Side-chain choices in a minibinder against a bacterial zinc ribbon protein

A loop tryptophan is the landmark of this site on the target, a bacterial zinc ribbon domain-containing protein. It lies just past a helix that offers both hydrophobic and positively charged side chains. All structures and binding effects described here were predicted by computation, not measured in a laboratory.

Target sequence: MEKDKQDYIINHYLHLMSPKEKLAYKHAHSLLKIDQNEDIDKIKRAYFKVGWLTKDENALSLLNNGLEKFNEDTATRIMRDHISEIFFNYCPNCGKLARTPTAKQCRFCYYDWH

Starting minibinder, 83 residues: SEERVLRISRELLALAKAVLARLQSESKSGAYVSSEQIEQMKGAIKLLEIIIANPGDEEFVDVMFNTFRKDPYLGPTARRLEQ

Folding the sequences together gives this model.
Amino acid sequence: MEKDKQDYIINHYLHLMSPKEKLAYKHAHSLLKIDQNEDIDKIKRAYFKVGWLTKDENALSLLNNGLEKFNEDTATRIMRDHISEIFFNYCPNCGKLARTPTAKQCRFCYYDWH
Amino acid sequence: SEERVLRISRELLALAKAVLARLQSESKSGAYVSSEQIEQMKGAIKLLEIIIANPGDEEFVDVMFNTFRKDPYLGPTARRLEQ
Repeated sequence: MEKDKQDYIINHYLHLMSPKEKLAYKHAHSLLKIDQNEDIDKIKRAYFKVGWLTKDENALSLLNNGLEKFNEDTATRIMRDHISEIFFNYCPNCGKLARTPTAKQCRFCYYDWH
Repeated sequence: SEERVLRISRELLALAKAVLARLQSESKSGAYVSSEQIEQMKGAIKLLEIIIANPGDEEFVDVMFNTFRKDPYLGPTARRLEQ
């Protein structure tokens, strides 16, 4: 699956992630927010308290091959299980994927399809 | 102080709710709003409610207010209120 399609699915169909996938996604992105020059242990304690970090081994196992592979696997599963719930908003003029499912103008050729 | 934390958090909560309502309305009318933006604002509301329930958890409050300062919707107001 092309990266643009993966990003589109992850960004706009996040609600179709499984609970385990949502935990893994939030865990990985929360770790990326931590500036190594800050008090890392303090920040992690707060993130565990709020559920941004998890100790759930089933969720963590989804990250074993890195975030890029997680995104590919997750987008692929969402396509497989929820294809009827996804609207790929392709521009009718240039054929490129719009920024969002609800966009009414192409960001590449500026064609307007209101 | 806990009173200051409560005052700031309540103002940010009101703002976050207003922003969420605007994002949801704009999404329904076809404007460019990602579901990630909406979910992030819902998350901010939950965090602010947690702070308001326990404003004396100084470590948690410090970490979360630093996060709010960096938020594109809440950041300007958070920085102003902390002056």

In the starting model, binder L47 in helix 2 and T67 in helix 3 rested against that tryptophan, W52. Helix 3 also covered target I43, A46, Y47 and V50, while binder D57, E59 and D62 paired with target K49, R45 and K42, respectively. Each step was made on the best design so far, the current lead, and compared with it.

1. With Q to D at position 40, the predicted interaction gained strength over the starting design. The glutamine, in helix 2, had no consistent partner, whereas aspartate formed salt bridges with target K26 and K33. A negative charge probably suited these lysines, and the variant became the current lead.

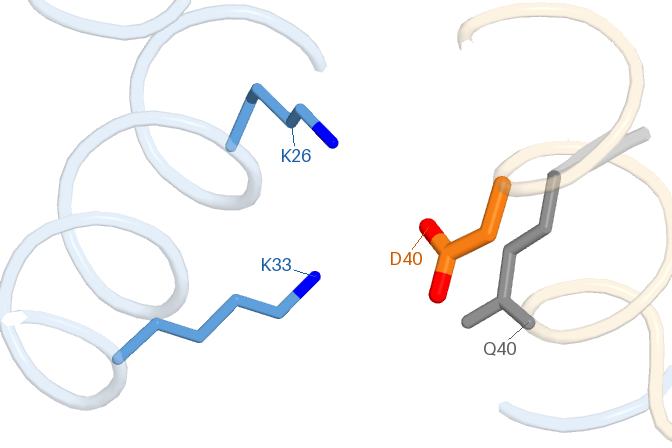
Q to D at position 40, with the old side chain in gray, the new one in orange, and target K26 and K33 in blue. Here and below, any dashes link polar atoms that lie close in one sampled model; the discussion ignores those that don't recur across predictions.

2. For G to Y at position 30, E to I at position 39 and M to V at position 64, predicted affinity was far lower. In the lead, loop residue G30 had grazed target T100, T102 and A103, E39 had brushed target L14, and M64 had leaned on target Y47. The variant could not be placed reliably, so no single mutation could be blamed, and all were dropped.

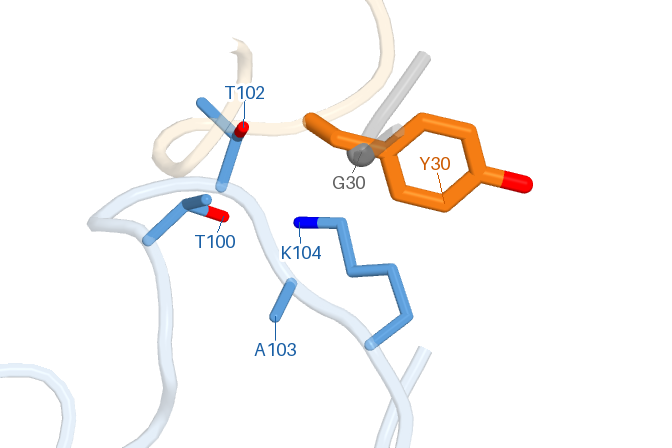
G to Y at position 30, with the variant laid onto the earlier design's pose beside target T100, T102, A103 and K104.

3. After Y to S at position 32, modelled engagement of the target waned. This loop tyrosine had lain against target H12, R99 and T100. Serine reached only R99, and its hydrogen bond there apparently could not replace the broad surface of the ring. Tyrosine stayed.

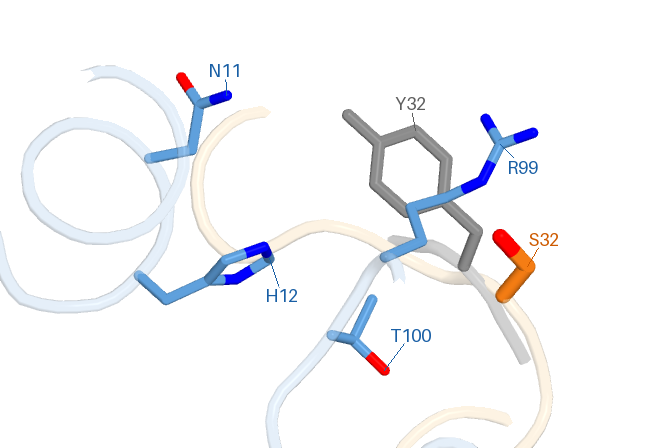
Y to S at position 32, beside target N11, H12, R99 and T100.

4. Modelled next were V to T at position 33, S to N at position 35 and K to R at position 70, which together appeared to impair binding. Binder S35, in helix 2, had hydrogen-bonded to the backbone of target N11 and H12, but asparagine scarcely reached N11. T33 lost a faint contact with target H12, and binder S27 lost its bond to target T102. R70 added target D35 to an existing salt bridge with E38, apparently too little compensation. The set was dropped.

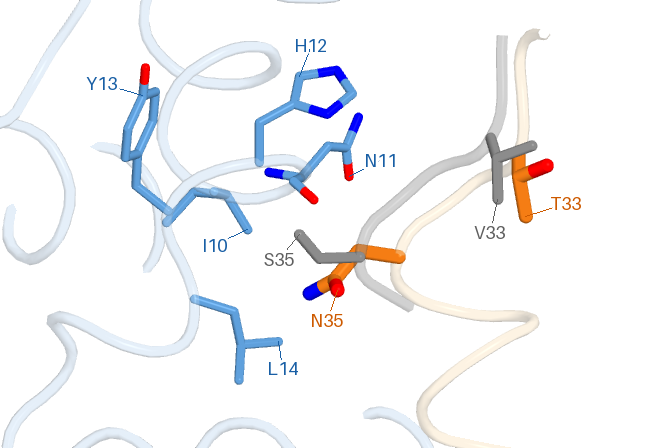
S to N at position 35 and V to T at position 33, beside target I10 through L14.

5. When the binder took E to K at position 36, E to D at position 39 and D to T at position 57, predicted binding went down sharply. Previously E36 had hydrogen-bonded to target Y25, E39 had skimmed L14, and D57 had paired with K49. Putting lysine near a lysine-bearing target helix may have hurt, but there was no dependable model of the complex to check. The lead stood.

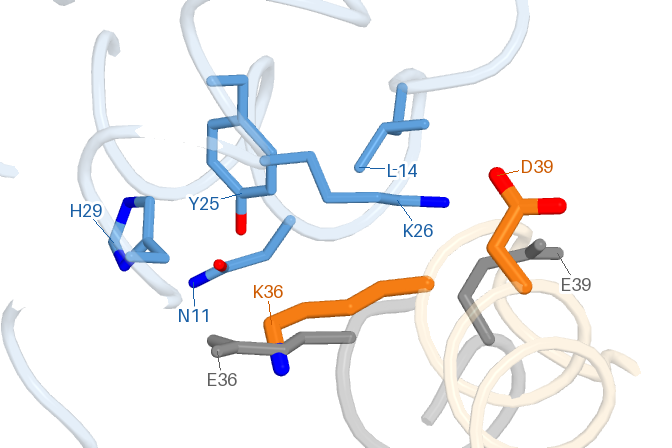
E to K at position 36 and E to D at position 39, with target N11, L14, Y25, K26 and H29.

6. Judged against the current lead, F to V at position 60 left the predicted hold neither firmer nor looser. The smaller helix 3 side chain still met target A46 and K49 but lost V50, while binder E39 settled against target L14. The ring seemed dispensable, though valine was not adopted.

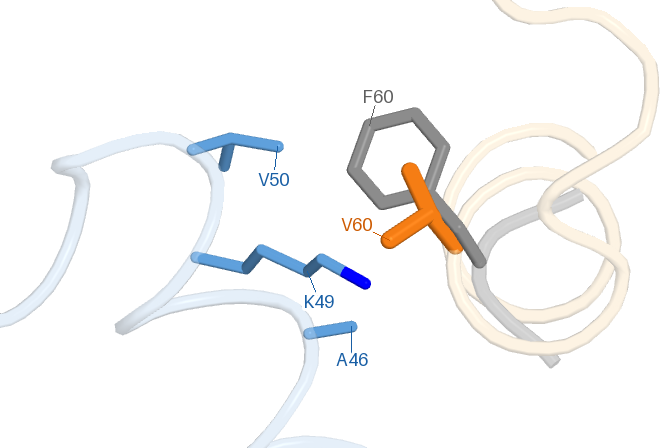
F to V at position 60, facing target A46, K49 and V50.

7. With Y to I at position 32, M to E at position 64 and K to I at position 70, the computed interaction lost much of its strength. The original residues had, respectively, covered target H12, R99 and T100, touched Y47 and paired with E38. No trustworthy bound arrangement emerged. Losing a ring, adding charge to a hydrophobic contact and removing a salt bridge could each have contributed, and none was kept.

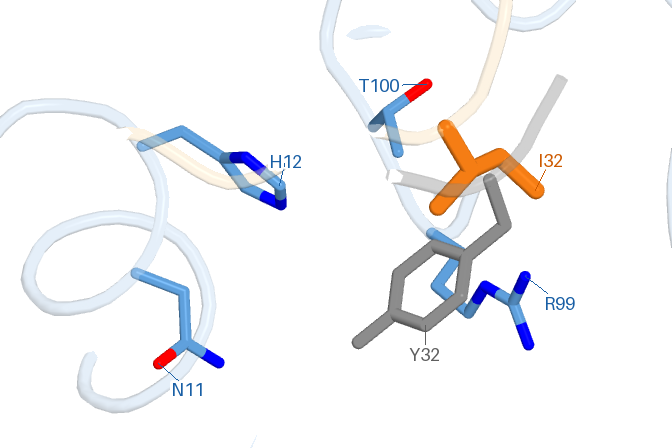
Y to I at position 32, with target N11, H12, R99 and T100.

8. For S to I at position 34, predicted affinity was higher. The loop serine had only skirted target N11 and H12, whereas isoleucine packed against N11, probably helped by its larger surface. Elsewhere, binder E36 and T67 gained hydrogen bonds to target H29 and Y47, respectively, and M64 reached target A46, although S35 stopped packing against H12. This became the current lead.

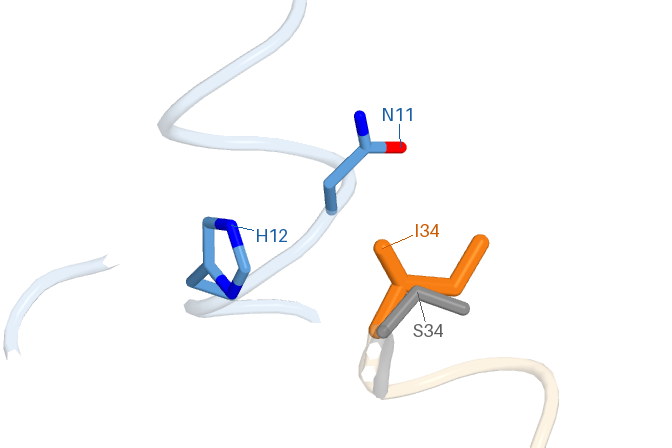
S to I at position 34, next to target N11 and H12.

9. After E to D at position 36, computed engagement weakened. Both helix 2 side chains touched and hydrogen-bonded to target Y25, but only glutamate also bonded to H29. Since the charge was unchanged, the shorter reach of aspartate was the likely cost. Glutamate stayed.

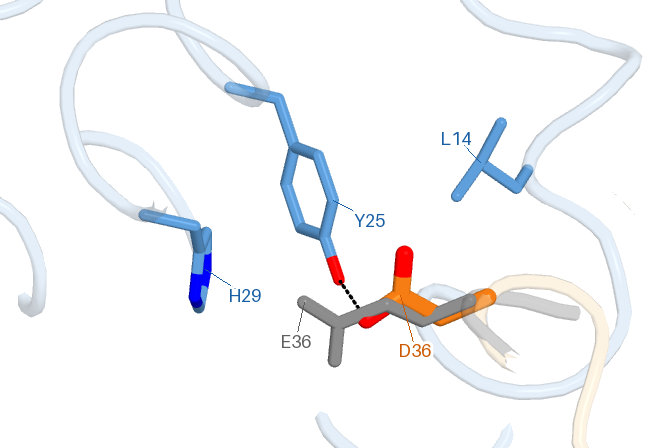
E to D at position 36, with target L14, Y25 and H29.

10. The mutation modelled here was L to A at position 47, and it appeared to leave binding about the same. Leucine had pressed against target V50 and W52, which alanine hardly reached. Binder K46 and I50 picked up contacts with V50, while Y32, I34 and E36 lost contacts with target H12, N11 and Y25, respectively. Gains and losses may have cancelled, and the lead was unchanged.

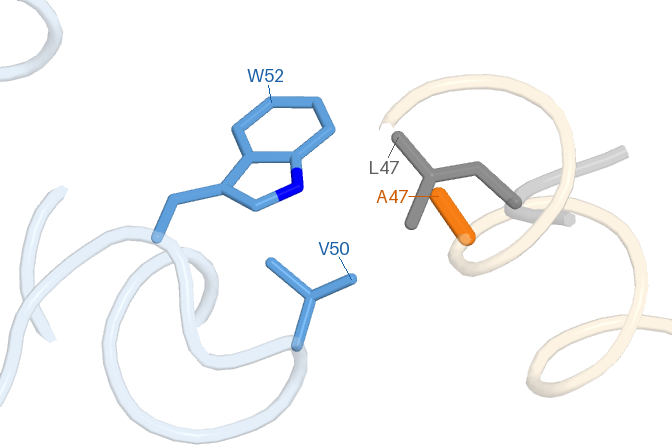
L to A at position 47, opposite target V50 and W52.

11. When the binder took G to L at position 30, predicted binding fell steeply. Leucine turned a glancing contact with target T102 into real packing, but binder S27 lost its backbone hydrogen bond to that residue, and Y32 left target R99 and T100 for Y13. The loop probably depended on glycine's small size or backbone freedom, and glycine was retained.

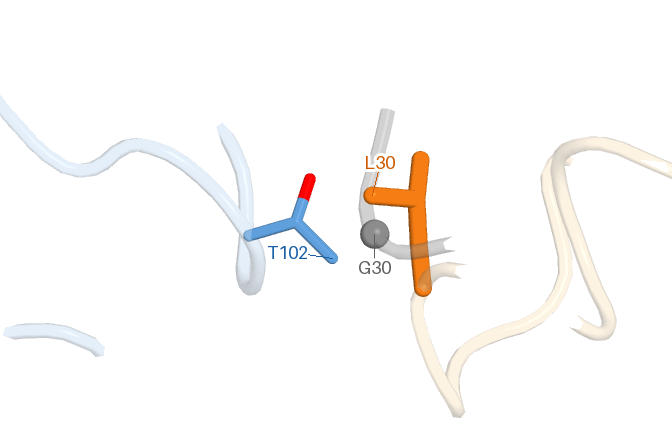
G to L at position 30 near target T102, with the old binder laid onto the new pose.

12. Against the current lead, N to E at position 66 gave a looser predicted hold. The helix 3 asparagine had hydrogen-bonded to target E38, whereas glutamate put a negative charge beside it and presumably repelled it. Binder Y32, E36 and M64 also lost contacts. The mutation was dropped.

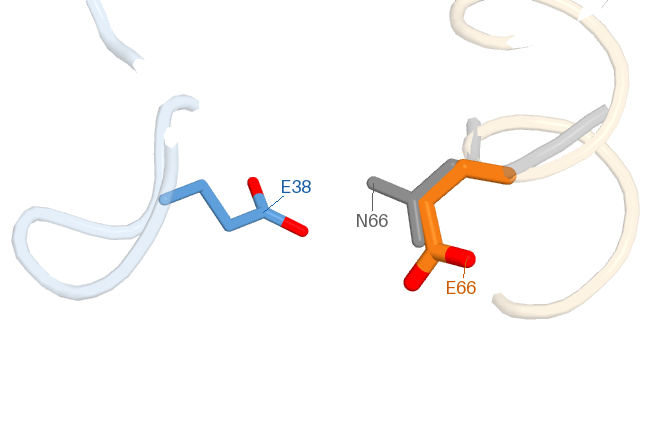
N to E at position 66, beside target E38.

13. With S to A at position 27, E to D at position 39 and L to A at position 47, the predicted interaction gained strength. A27, in helix 1, kept the backbone hydrogen bond to target T102. D39 traded a faint touch on target L14 for a salt bridge with K26, and A47 made only light contact with V50 and W52. Binder G43 gained a backbone hydrogen bond to W52, E36 exchanged its bond to target Y25 for a salt bridge with K33, and Y32 lost target H12. Better charge pairing and more room near W52 may have worked together, since A47 alone had been neutral. All three were carried forward.

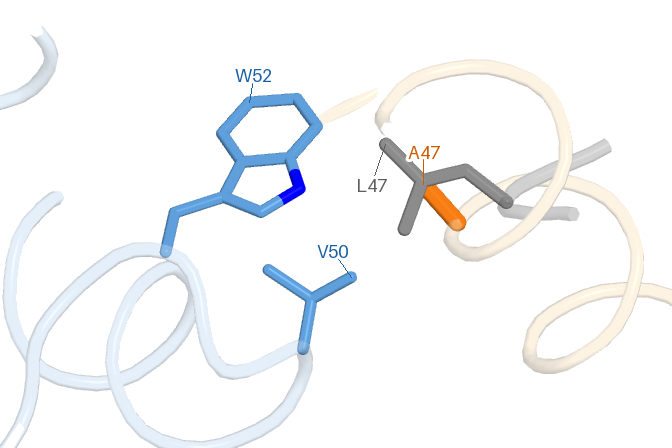
L to A at position 47, with target V50 and W52.

14. For F to L at position 60, computed affinity was higher. Leucine kept target A46 but gave up K49 and V50. Binder A47 now nestled against V50 and W52, and S35 added a hydrogen bond to the backbone of target I10, although K46 and M64 lost contacts. Leucine may have let the binder seat better, but smaller size alone was an incomplete explanation, because valine had been neutral in an earlier lead. This became the current lead.

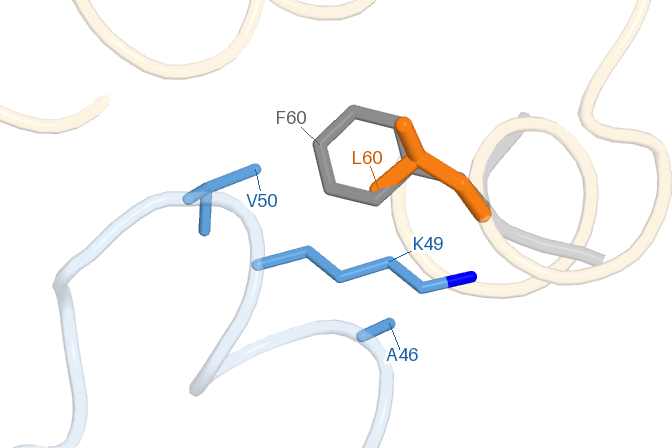
F to L at position 60, facing target A46, K49 and V50.

15. After D to S at position 57, modelled engagement persisted essentially unchanged. The loop aspartate's salt bridge with target K49 disappeared, and serine found no lasting partner. That pair probably contributed little, as is common when water competes for surface charges. The lead kept aspartate.

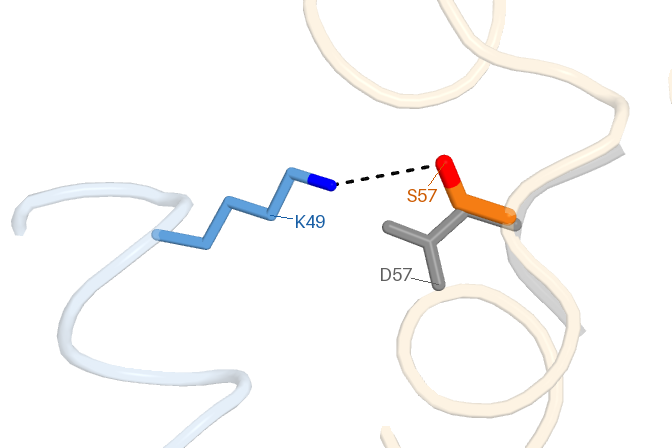
D to S at position 57, near target K49.

16. Modelled in this step was S to I at position 35, which appeared to impair binding severely. Isoleucine still lay against target N11 and L14, but the hydrogen bonds to the backbone of I10, N11 and H12 vanished, and binder I34 came away from N11. Serine's small hydroxyl group likely fitted that backbone in a way a hydrocarbon could not. Serine stayed.

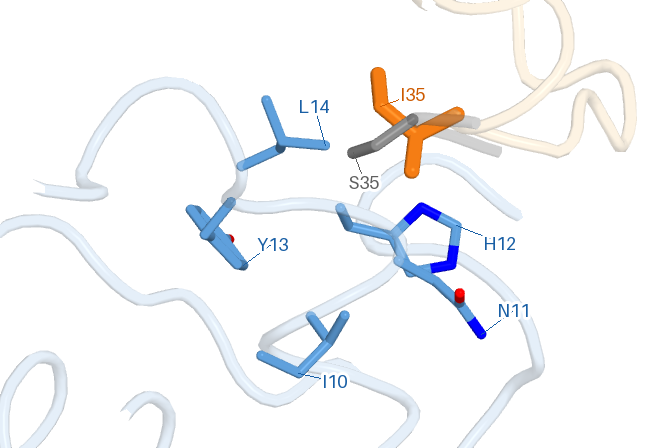
S to I at position 35, alongside target I10 through L14.

17. When the binder took E to D at position 36, A to F at position 44 and D to R at position 62, predicted binding went down. D36 kept the salt bridge with target K33 and bonded to Y25, and F44 packed against W52, which alanine had only grazed. However, R62 replaced a salt bridge to target K42 with a like charge, and binder V63 lost target Y47. Repulsion was a plausible cause, though D36 had also hurt on its own. None was kept.

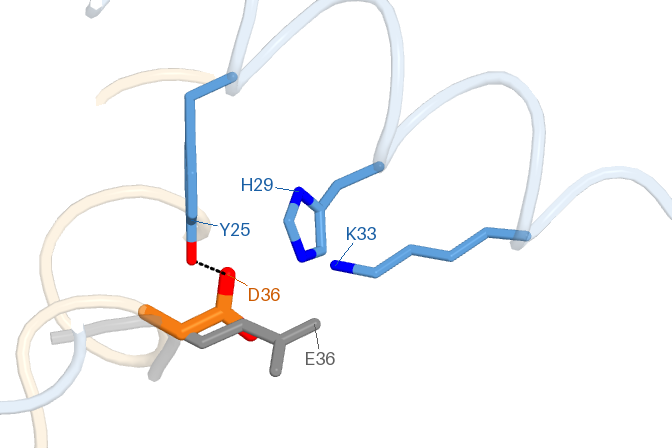
E to D at position 36, with target Y25, H29 and K33.

18. Judged against the current lead, A to L at position 47 made the predicted hold far looser. Both side chains packed against target V50 and W52, but with leucine, binder G43 lost its bond to W52, S35 its bond to target I10, and E36 its salt bridge with target K33. The extra bulk seemingly disturbed this lead's seating, although the two residues had ranked alike in step 10. Alanine stayed.

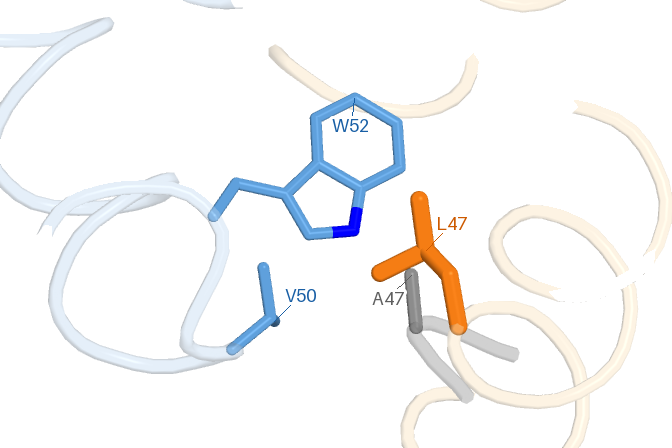
A to L at position 47, opposite target V50 and W52.

19. With D to P at position 40, the predicted interaction roughly kept its strength. Proline gave up the salt bridges with target K26 and K33, while binder E36 lost its pairing with K33 and S35 its bond to target H12. New packing of binder E36 on target H29 and binder F68 on W52 may have compensated, but the contacts did not fully explain the result. Aspartate was retained.

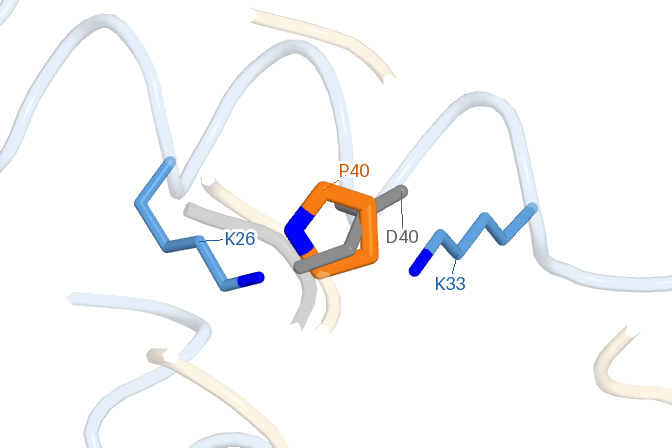
D to P at position 40, beside target K26 and K33.

The best design overall was the lead from step 14, which ranked far above the start in predicted binding and had a confidently modelled interface. It differed from the start by A27, I34, D39, D40, A47 and L60.

Final sequence: SEERVLRISRELLALAKAVLARLQSEAKSGAYVISEQIDDMKGAIKALEIIIANPGDEELVDVMFNTFRKDPYLGPTARRLEQ

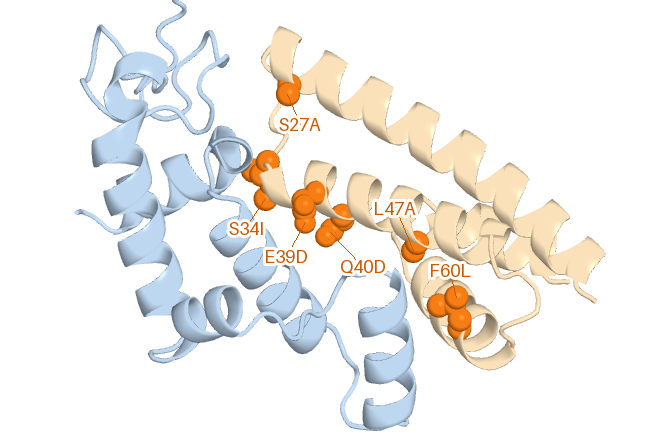
The whole final complex, with the target in pale blue, the binder in pale orange, and side chains that differ from the start as orange spheres.

At one end of the site, the predictions favored a binder with serine at 35 to hydrogen-bond to the backbone of target I10 through H12, isoleucine at 34 against N11, and tyrosine at 32 across R99 and T100, with glycine at 30 in the same loop. Facing target K26 and K33, they favored acidic residues: the longer glutamate at 36 and aspartates at 39 and 40. D39 was never tested alone, however, and proline was tolerated at 40.

Around target A46, Y47, V50 and W52, the preferred combination was compact, with G43 bonding through its backbone, alanine at 47 and leucine at 60. Binder I50, V63, M64 and T67 supplied further packing, though their individual contributions were not isolated. On the polar side of helix 3, neutral N66 and positive K70 met target E38, while acidic E59 and D62 met R45 and K42. The salt bridge from binder D57 appeared optional.

The predictions argued against bulk at binder positions 30 and 35, serine in place of the ring at 32, a shorter acid at 36, and leucine at 47 once the other final residues were present. They also disfavored a negative charge beside target E38 and, less certainly, a positive one beside target K42.